# Mutations in a nanobody directed at an AsnC family transcriptional regulator

A loop phenylalanine, set between a helix and a β-strand, marks the site considered here on an AsnC family transcriptional regulator from Alphaproteobacteria.

Target sequence: MRCVFVQVRCQPGKTYEVADAIYDREVVSELYSTSGDYDLLAKVYVPDDADVGHFLTQALFDIPGISRTLTTMTFKAF

Starting nanobody: QVQLVESGGGLVQAGGSLRLSCAASGFTGTIIGDAWYRQAPGKEREWVAAIYREGDSKRYADSVKGRFTISRDNAKNTVYLQMNSLKPEDTAVYYCNVVVRENPFVFEFYWGQGTQVTVSA

The two are predicted to dock like this:
Amino acid sequence: MRCVFVQVRCQPGKTYEVADAIYDREVVSELYSTSGDYDLLAKVYVPDDADVGHFLTQALFDIPGISRTLTTMTFKAF
Amino acid sequence: QVQLVESGGGLVQAGGSLRLSCAASGFTGTIIGDAWYRQAPGKEREWVAAIYREGDSKRYADSVKGRFTISRDNAKNTVYLQMNSLKPEDTAVYYCNVVVRENPFVFEFYWGQGTQVTVSA
């Protein structure tokens, strides 16, 4: 499993609904509200041989209220 | 500027058919998925159908399964919703949603303005 972080920007007033939907997908180990240009930060484990973009798109693209995501890849945990 | 133009809505008798279209333009990157949602007066927007660019990933809400078919024309960047055997309960504003991969790490989610579908008894 690889660990990636996904920042999620939500439509106005939709952050809690989006957070609930993301959590229900059971792909997220941790989910936080954040300040700045994005509203949520998700810690996601992806299978080592999966395409990260495909995996995340399958998990998220049908959640109403998301406007943008940005994925940060990781290499090593300390 | 990204534009989504929905069309094909209108008034139809119960049992009839309509075909909705949503044409996408002005985006940078590649469309990876398309979806249709609807919102009836006084209700929350609900998901209706989705198609992932890879052709084996069509999904439908239970309330429309067997009556609605989602499809797309990649050359025209257009997604369609064929709605058959329409019922008064299908009356709503229908919205398209398009997900664009701008680069390997960034996805943008765009929404159309909606097209009205009214099904009379």

All structures and binding effects described here are computational predictions, not measurements. Numbering is sequential along each chain and follows no antibody scheme.

Initially, CDR3 pairs its backbone with the target strand at Ser67, Thr69 and Thr71, while binder Ala50, Val99 and Phe109 surround target Phe61. Each candidate is compared with its parent, the best design so far.

## I32V

Binder Ile32, in CDR1, rests against target Thr57. Checked in silico, I32V looks neutral, and the parent stays. Valine only grazes Thr57, and binder Tyr52 trades target His54 for Phe61, so losses and gains may cancel.

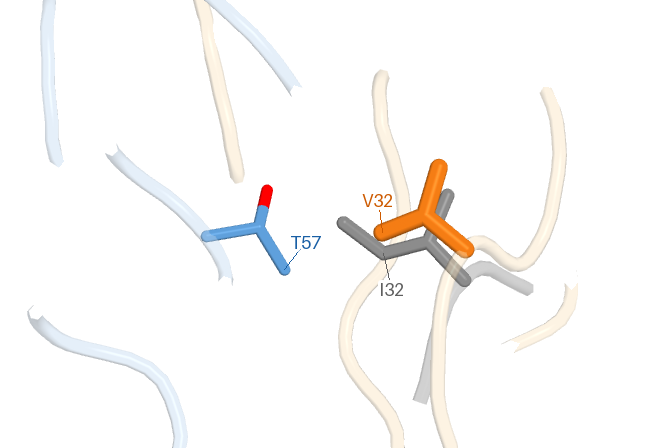
I32V beside target Thr57, with the old side chain gray, the new one orange and target residues blue. In every panel, a dashed line is a polar contact in that particular model; the text follows the consensus of the predictions, so the two can differ.

## F105G

Binder Phe105, in CDR3, pairs with the backbone of target Thr71 and touches Met73. Predicted binding strength for F105G is lower than for the parent. No reliable pose emerges; added flexibility may unsettle the loop in this background.

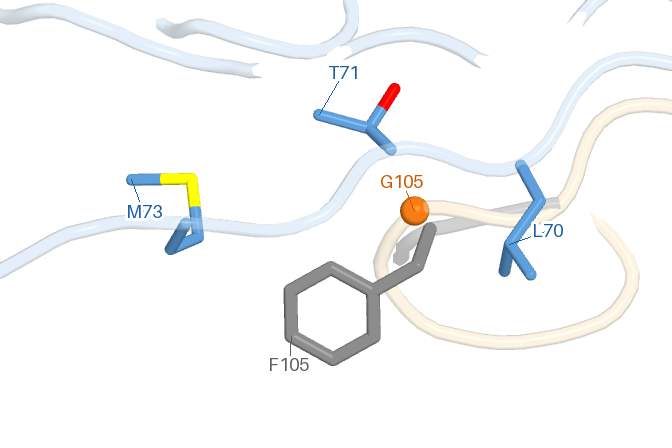
F105G near target Leu70, Thr71 and Met73.

## Y52S and F105L

CDR2 Tyr52 hydrogen-bonds to target His54 and lies against it and Thr57, while Phe105 meets target Thr71 and Met73. If Y52S and F105L are made, predicted binding is poorer. Two aromatic rings are lost, but the geometry is uncertain and neither mutation can be singled out.

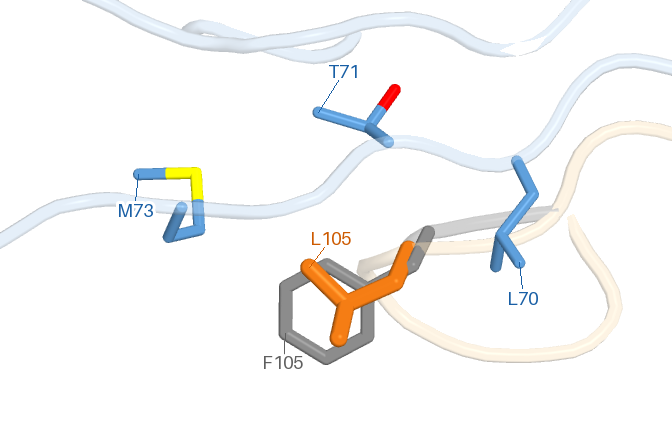
F105L near target Leu70, Thr71 and Met73.

## Y52K and V106I

Tyr52 faces target His54 and Thr57, and CDR3 Val106 touches target Arg68. If we introduce Y52K and V106I, we expect looser binding, so the parent stays. The complex is too uncertain for contacts to explain why.

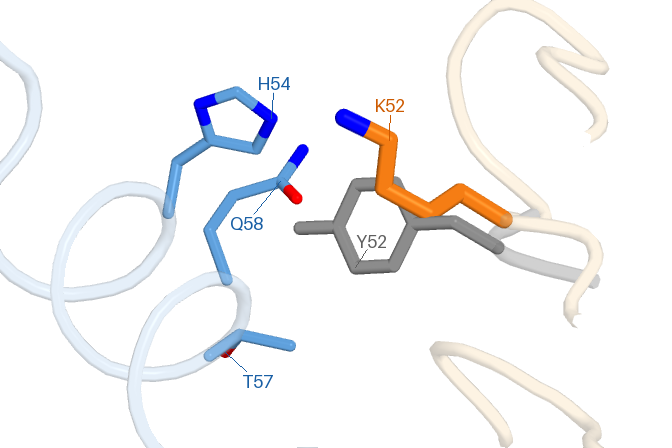
Y52K near target His54, Thr57 and Gln58.

## V106L and E108D

In CDR3, Val106 and Glu108 both lie against target Arg68, and Glu108 forms salt bridges with target Arg9 and Arg68. Once V106L and E108D are introduced, the modelled interaction strengthens, and this candidate becomes the parent.

Leu106 reaches target Leu70 as well as Arg68, while Asp108 keeps only the Arg68 bridge. Binder Ala35 and Tyr52 gain contact with target Phe61, although Tyr52 loses its hydrogen bond and binder Glu102 its Arg68 bridge. Broader hydrophobic packing with a retained charge pair may explain the gain, but neither mutation is tested alone.

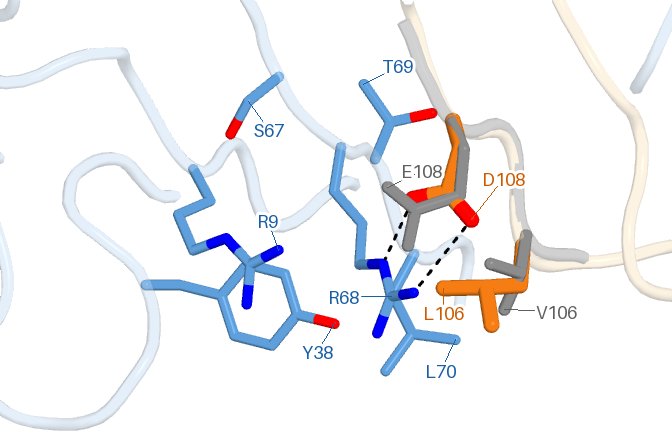
V106L and E108D among target Arg9, Tyr38 and Ser67 to Leu70.

## D108Y and F109W

Asp108 pairs with target Arg68. CDR3 Phe109 nestles among target Phe61, Ile66, Ser67 and Thr69, and bonds to the Ser67 backbone. Checked in silico, D108Y with F109W looks like a large downgrade. No dependable pose results; charge loss, crowding by the larger indole, or both could be responsible.

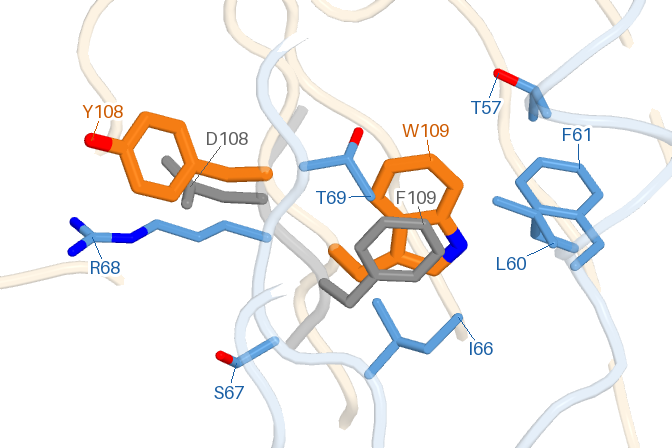
D108Y and F109W near target Phe61 and Ile66 to Thr69.

## I32L and Y52M

Ile32 touches target Thr57, and Tyr52 now rests on target Gln58 and Phe61. Computed binding strength for I32L with Y52M seems level with the parent, which is kept. Leu32 hardly reaches Thr57, but Met52 lies against Thr57 and Gln58, suggesting that a flexible hydrophobic chain can stand in for the ring.

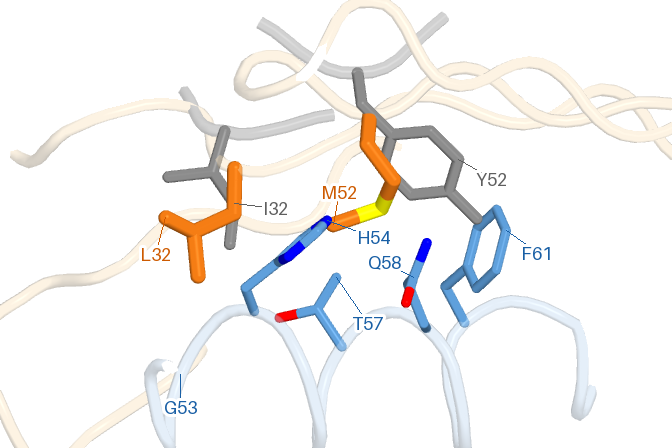
I32L and Y52M near target His54, Thr57, Gln58 and Phe61.

## L106M and F109L

Leu106 covers target Arg68 and Leu70, and Phe109 fills the space beside target Phe61 and Ile66. If L106M and F109L are made, binding is expected to be poorer. The new contacts are uncertain. Leucine may underfill that space, though methionine could also contribute.

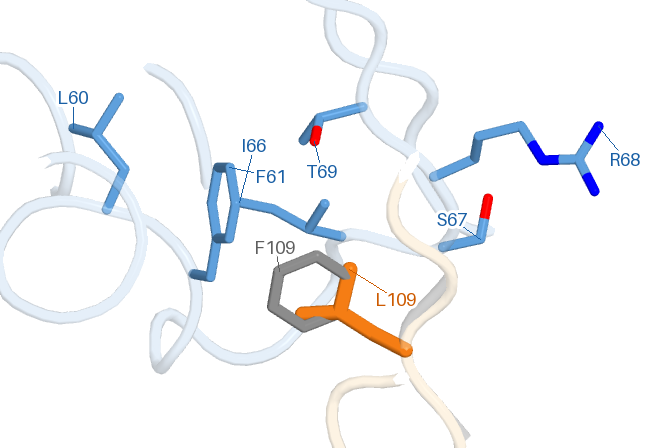
F109L near target Leu60, Phe61 and Ile66 to Thr69.

## F107L and D108Q

CDR3 Phe107 touches target Gly53 and pairs with the Thr69 backbone, while Asp108 bridges to target Arg68. If we introduce F107L and D108Q, we expect looser binding. There is no trustworthy pose, but neutral glutamine cannot form a salt bridge, which is a plausible cause.

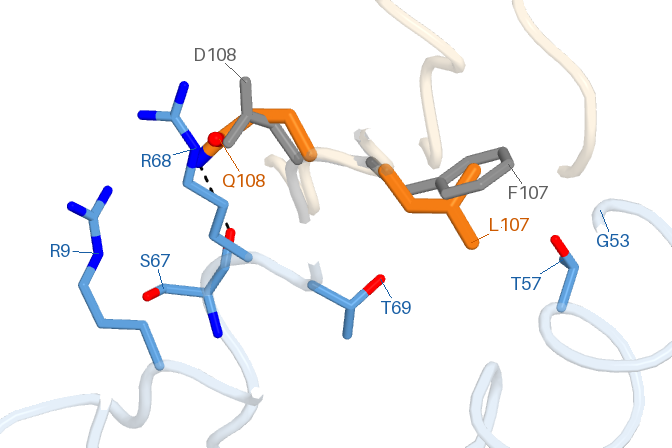
F107L and D108Q near target Arg9, Gly53, Arg68 and Thr69.

## F107Y and D108R

Phe107 contacts target Gly53 and Thr69, and Asp108 offsets the charge of target Arg68. Once F107Y and D108R are introduced, the modelled interaction weakens sharply. The arrangement is unresolved, but an arginine placed beside Arg68 probably turns attraction into repulsion.

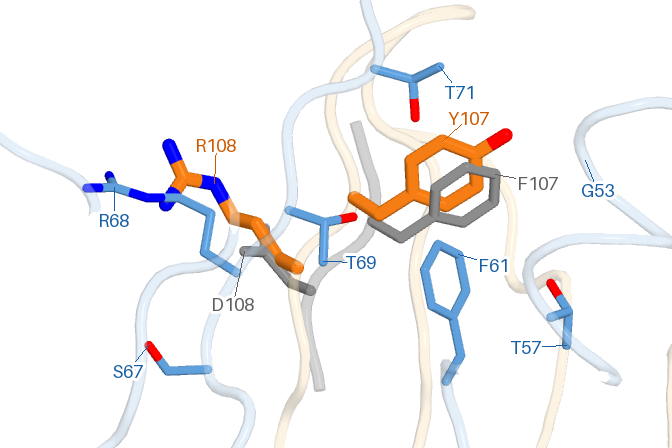
F107Y and D108R near target Gly53, Phe61, Arg68 and Thr69.

## V99I

CDR3 Val99 leans on target Phe61. Checked in silico, V99I looks like an even trade and is not adopted. Isoleucine keeps that contact, as might be expected of a similar branched chain. Framework Trp111 gains a hydrogen bond to the target Ile66 backbone without evident benefit.

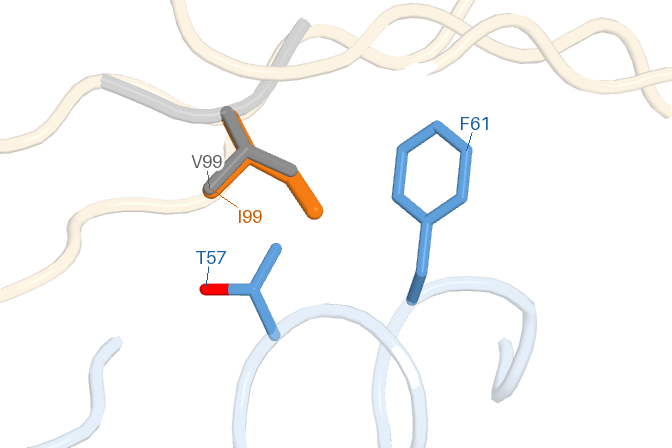
V99I near target Thr57 and Phe61.

## F105H and F107T

The Phe105 ring touches target Thr71 and Met73, and that of Phe107 touches target Gly53. Predicted binding strength for F105H with F107T is level with the parent, which stays. Both positions lose their packing but keep their backbone pairing, and His105 adds a hydrogen bond to the Thr71 backbone. Main-chain pairing may matter more here than the rings.

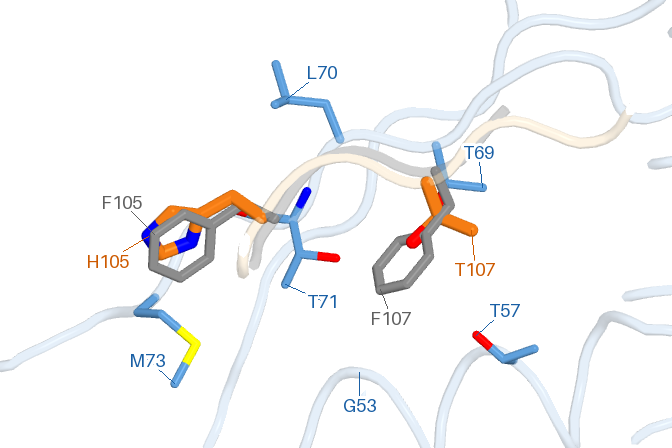
F105H and F107T near target Gly53, Thr69, Thr71 and Met73.

## V99M and D108W

Val99 contacts target Phe61, and Asp108 pairs with target Arg68. If V99M and D108W are made, predicted binding is far poorer. No convincing pose is found. Losing the acid is again a likely cause, although methionine's share is unknown.

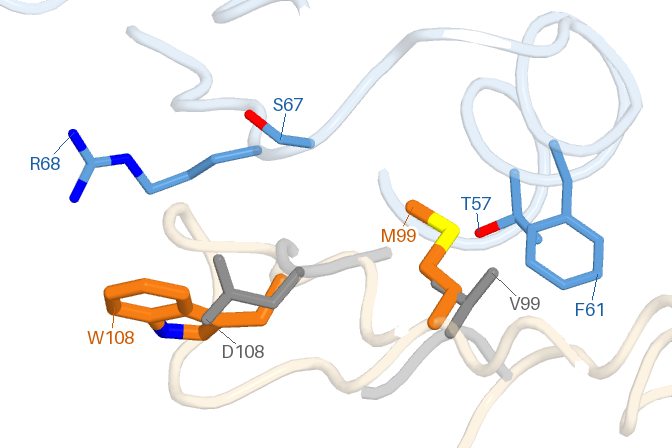
V99M and D108W near target Thr57, Phe61, Ser67 and Arg68.

## F105G on the V106L/E108D parent

Phe105 lies against target Thr71 and Met73. If we introduce F105G here, we expect looser binding. Glycine preserves the backbone bond to Thr71, but the ring's packing disappears with no new contact elsewhere, which may account for the decline.

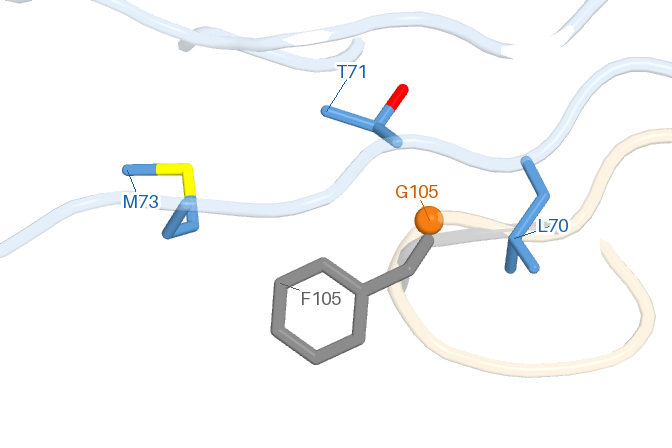
F105G beside target Leu70, Thr71 and Met73.

## F105G and F107Y

Phe105 covers target Thr71 and Met73, and Phe107 meets target Gly53. Once F105G and F107Y are introduced, the modelled interaction persists about unaltered, and the parent stays. Both positions keep only their backbone bonds. Binder Ser57 gains a hydrogen bond to target Gln58, so tyrosine may offset the glycine indirectly.

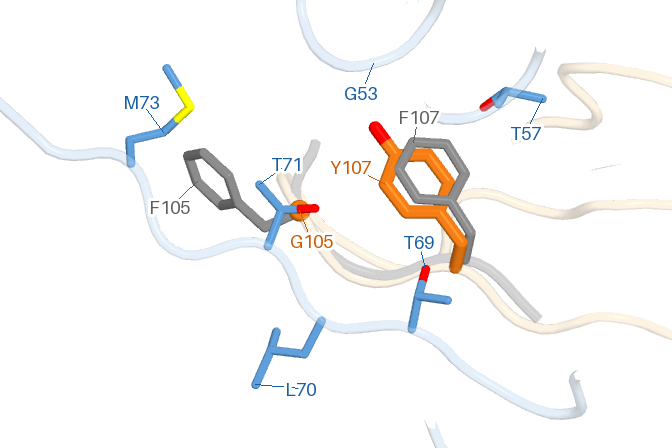
F105G and F107Y near target Gly53, Thr69, Thr71 and Met73.

## F107L

Phe107 touches target Gly53 and pairs with Thr69. Checked in silico, F107L looks neutral and is not kept. Leucine retains the backbone bond and settles against target Thr57. This tolerance points to D108Q as the liability in the earlier F107L/D108Q candidate.

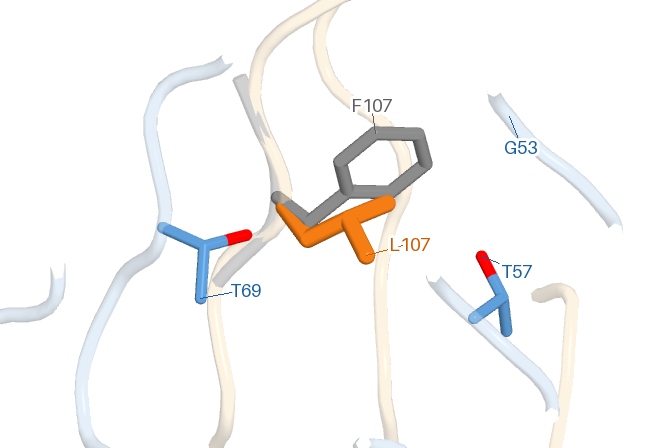
F107L near target Gly53, Thr57 and Thr69.

## G33Q

CDR1 Gly33 makes only glancing contact with target Phe61. Predicted binding strength for G33Q is higher than for the parent, and the mutation is carried forward.

Gln33 hydrogen-bonds to the Phe61 backbone. Binder Ile32 leaves target Thr57 and, with Phe107, replaces binder Ala35 and Tyr52 against Phe61. The gain may come from an amide spanning a gap that glycine cannot, together with this repacking.

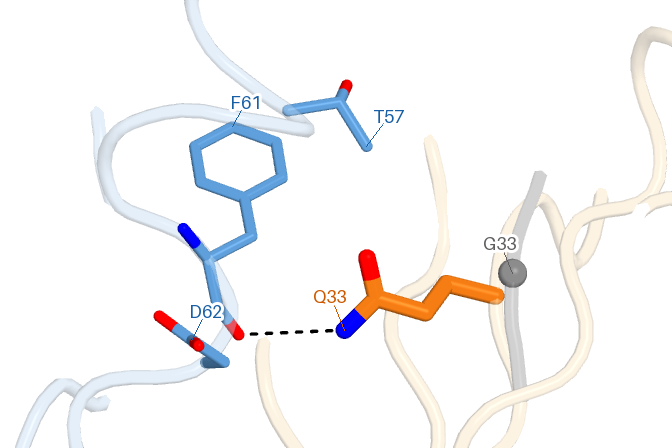
G33Q near target Thr57, Phe61 and Asp62.

## V99I and F105G

Val99 rests on target Phe61, and Phe105 on target Thr71 and Met73. If V99I and F105G are made, binding is expected to be better, and both are kept.

Ile99 holds the Phe61 contact and Gly105 the Thr71 backbone bond. Binder Gln33 exchanges its Phe61 bond for one to target Asp62 and touches Thr57, while binder Tyr52 bonds to the target His54 backbone. On earlier parents, V99I alone is neutral and F105G alone unfavorable, so the benefit seems to depend on their combination or on Gln33, perhaps through a small repositioning of the binder.

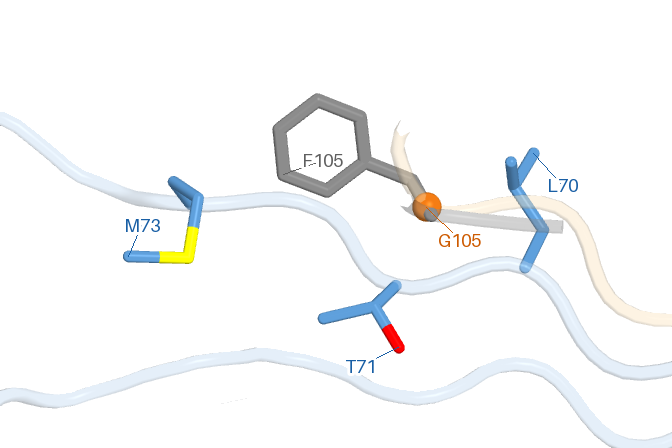
F105G alongside target Leu70, Thr71 and Met73.

## G33Q, V99I, F105G, V106L and E108D together

The best design carries these five mutations. Its interface is confidently modelled, and its predicted binding is far better than that of the starting nanobody.

Final sequence: QVQLVESGGGLVQAGGSLRLSCAASGFTGTIIQDAWYRQAPGKEREWVAAIYREGDSKRYADSVKGRFTISRDNAKNTVYLQMNSLKPEDTAVYYCNVIVRENPGLFDFYWGQGTQVTVSA

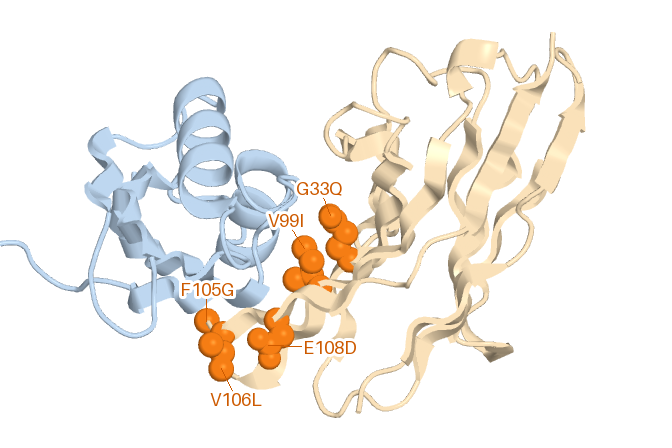
The final complex, with the target pale blue, the binder pale orange and the mutated side chains as orange spheres.

The predictions favor a CDR3 that pairs with the target strand through binder positions 105, 107 and 109. Along it, they favor leucine at 106 over target Arg68 and Leu70, an acid at 108 facing Arg68, and phenylalanine at 109 beside target Phe61. A branched hydrophobic residue at binder position 99 suits Phe61, glutamine at 33 reaches the same loop, and tyrosine or methionine at 52 suits the helix. Side chains at 105 and 107 are more negotiable, although glycine at 105 depends on its background.

The changes to avoid are removing the acid at 108, resizing Phe109, and placing serine or lysine at 52. Each accompanies weaker predicted binding, though always alongside a second mutation.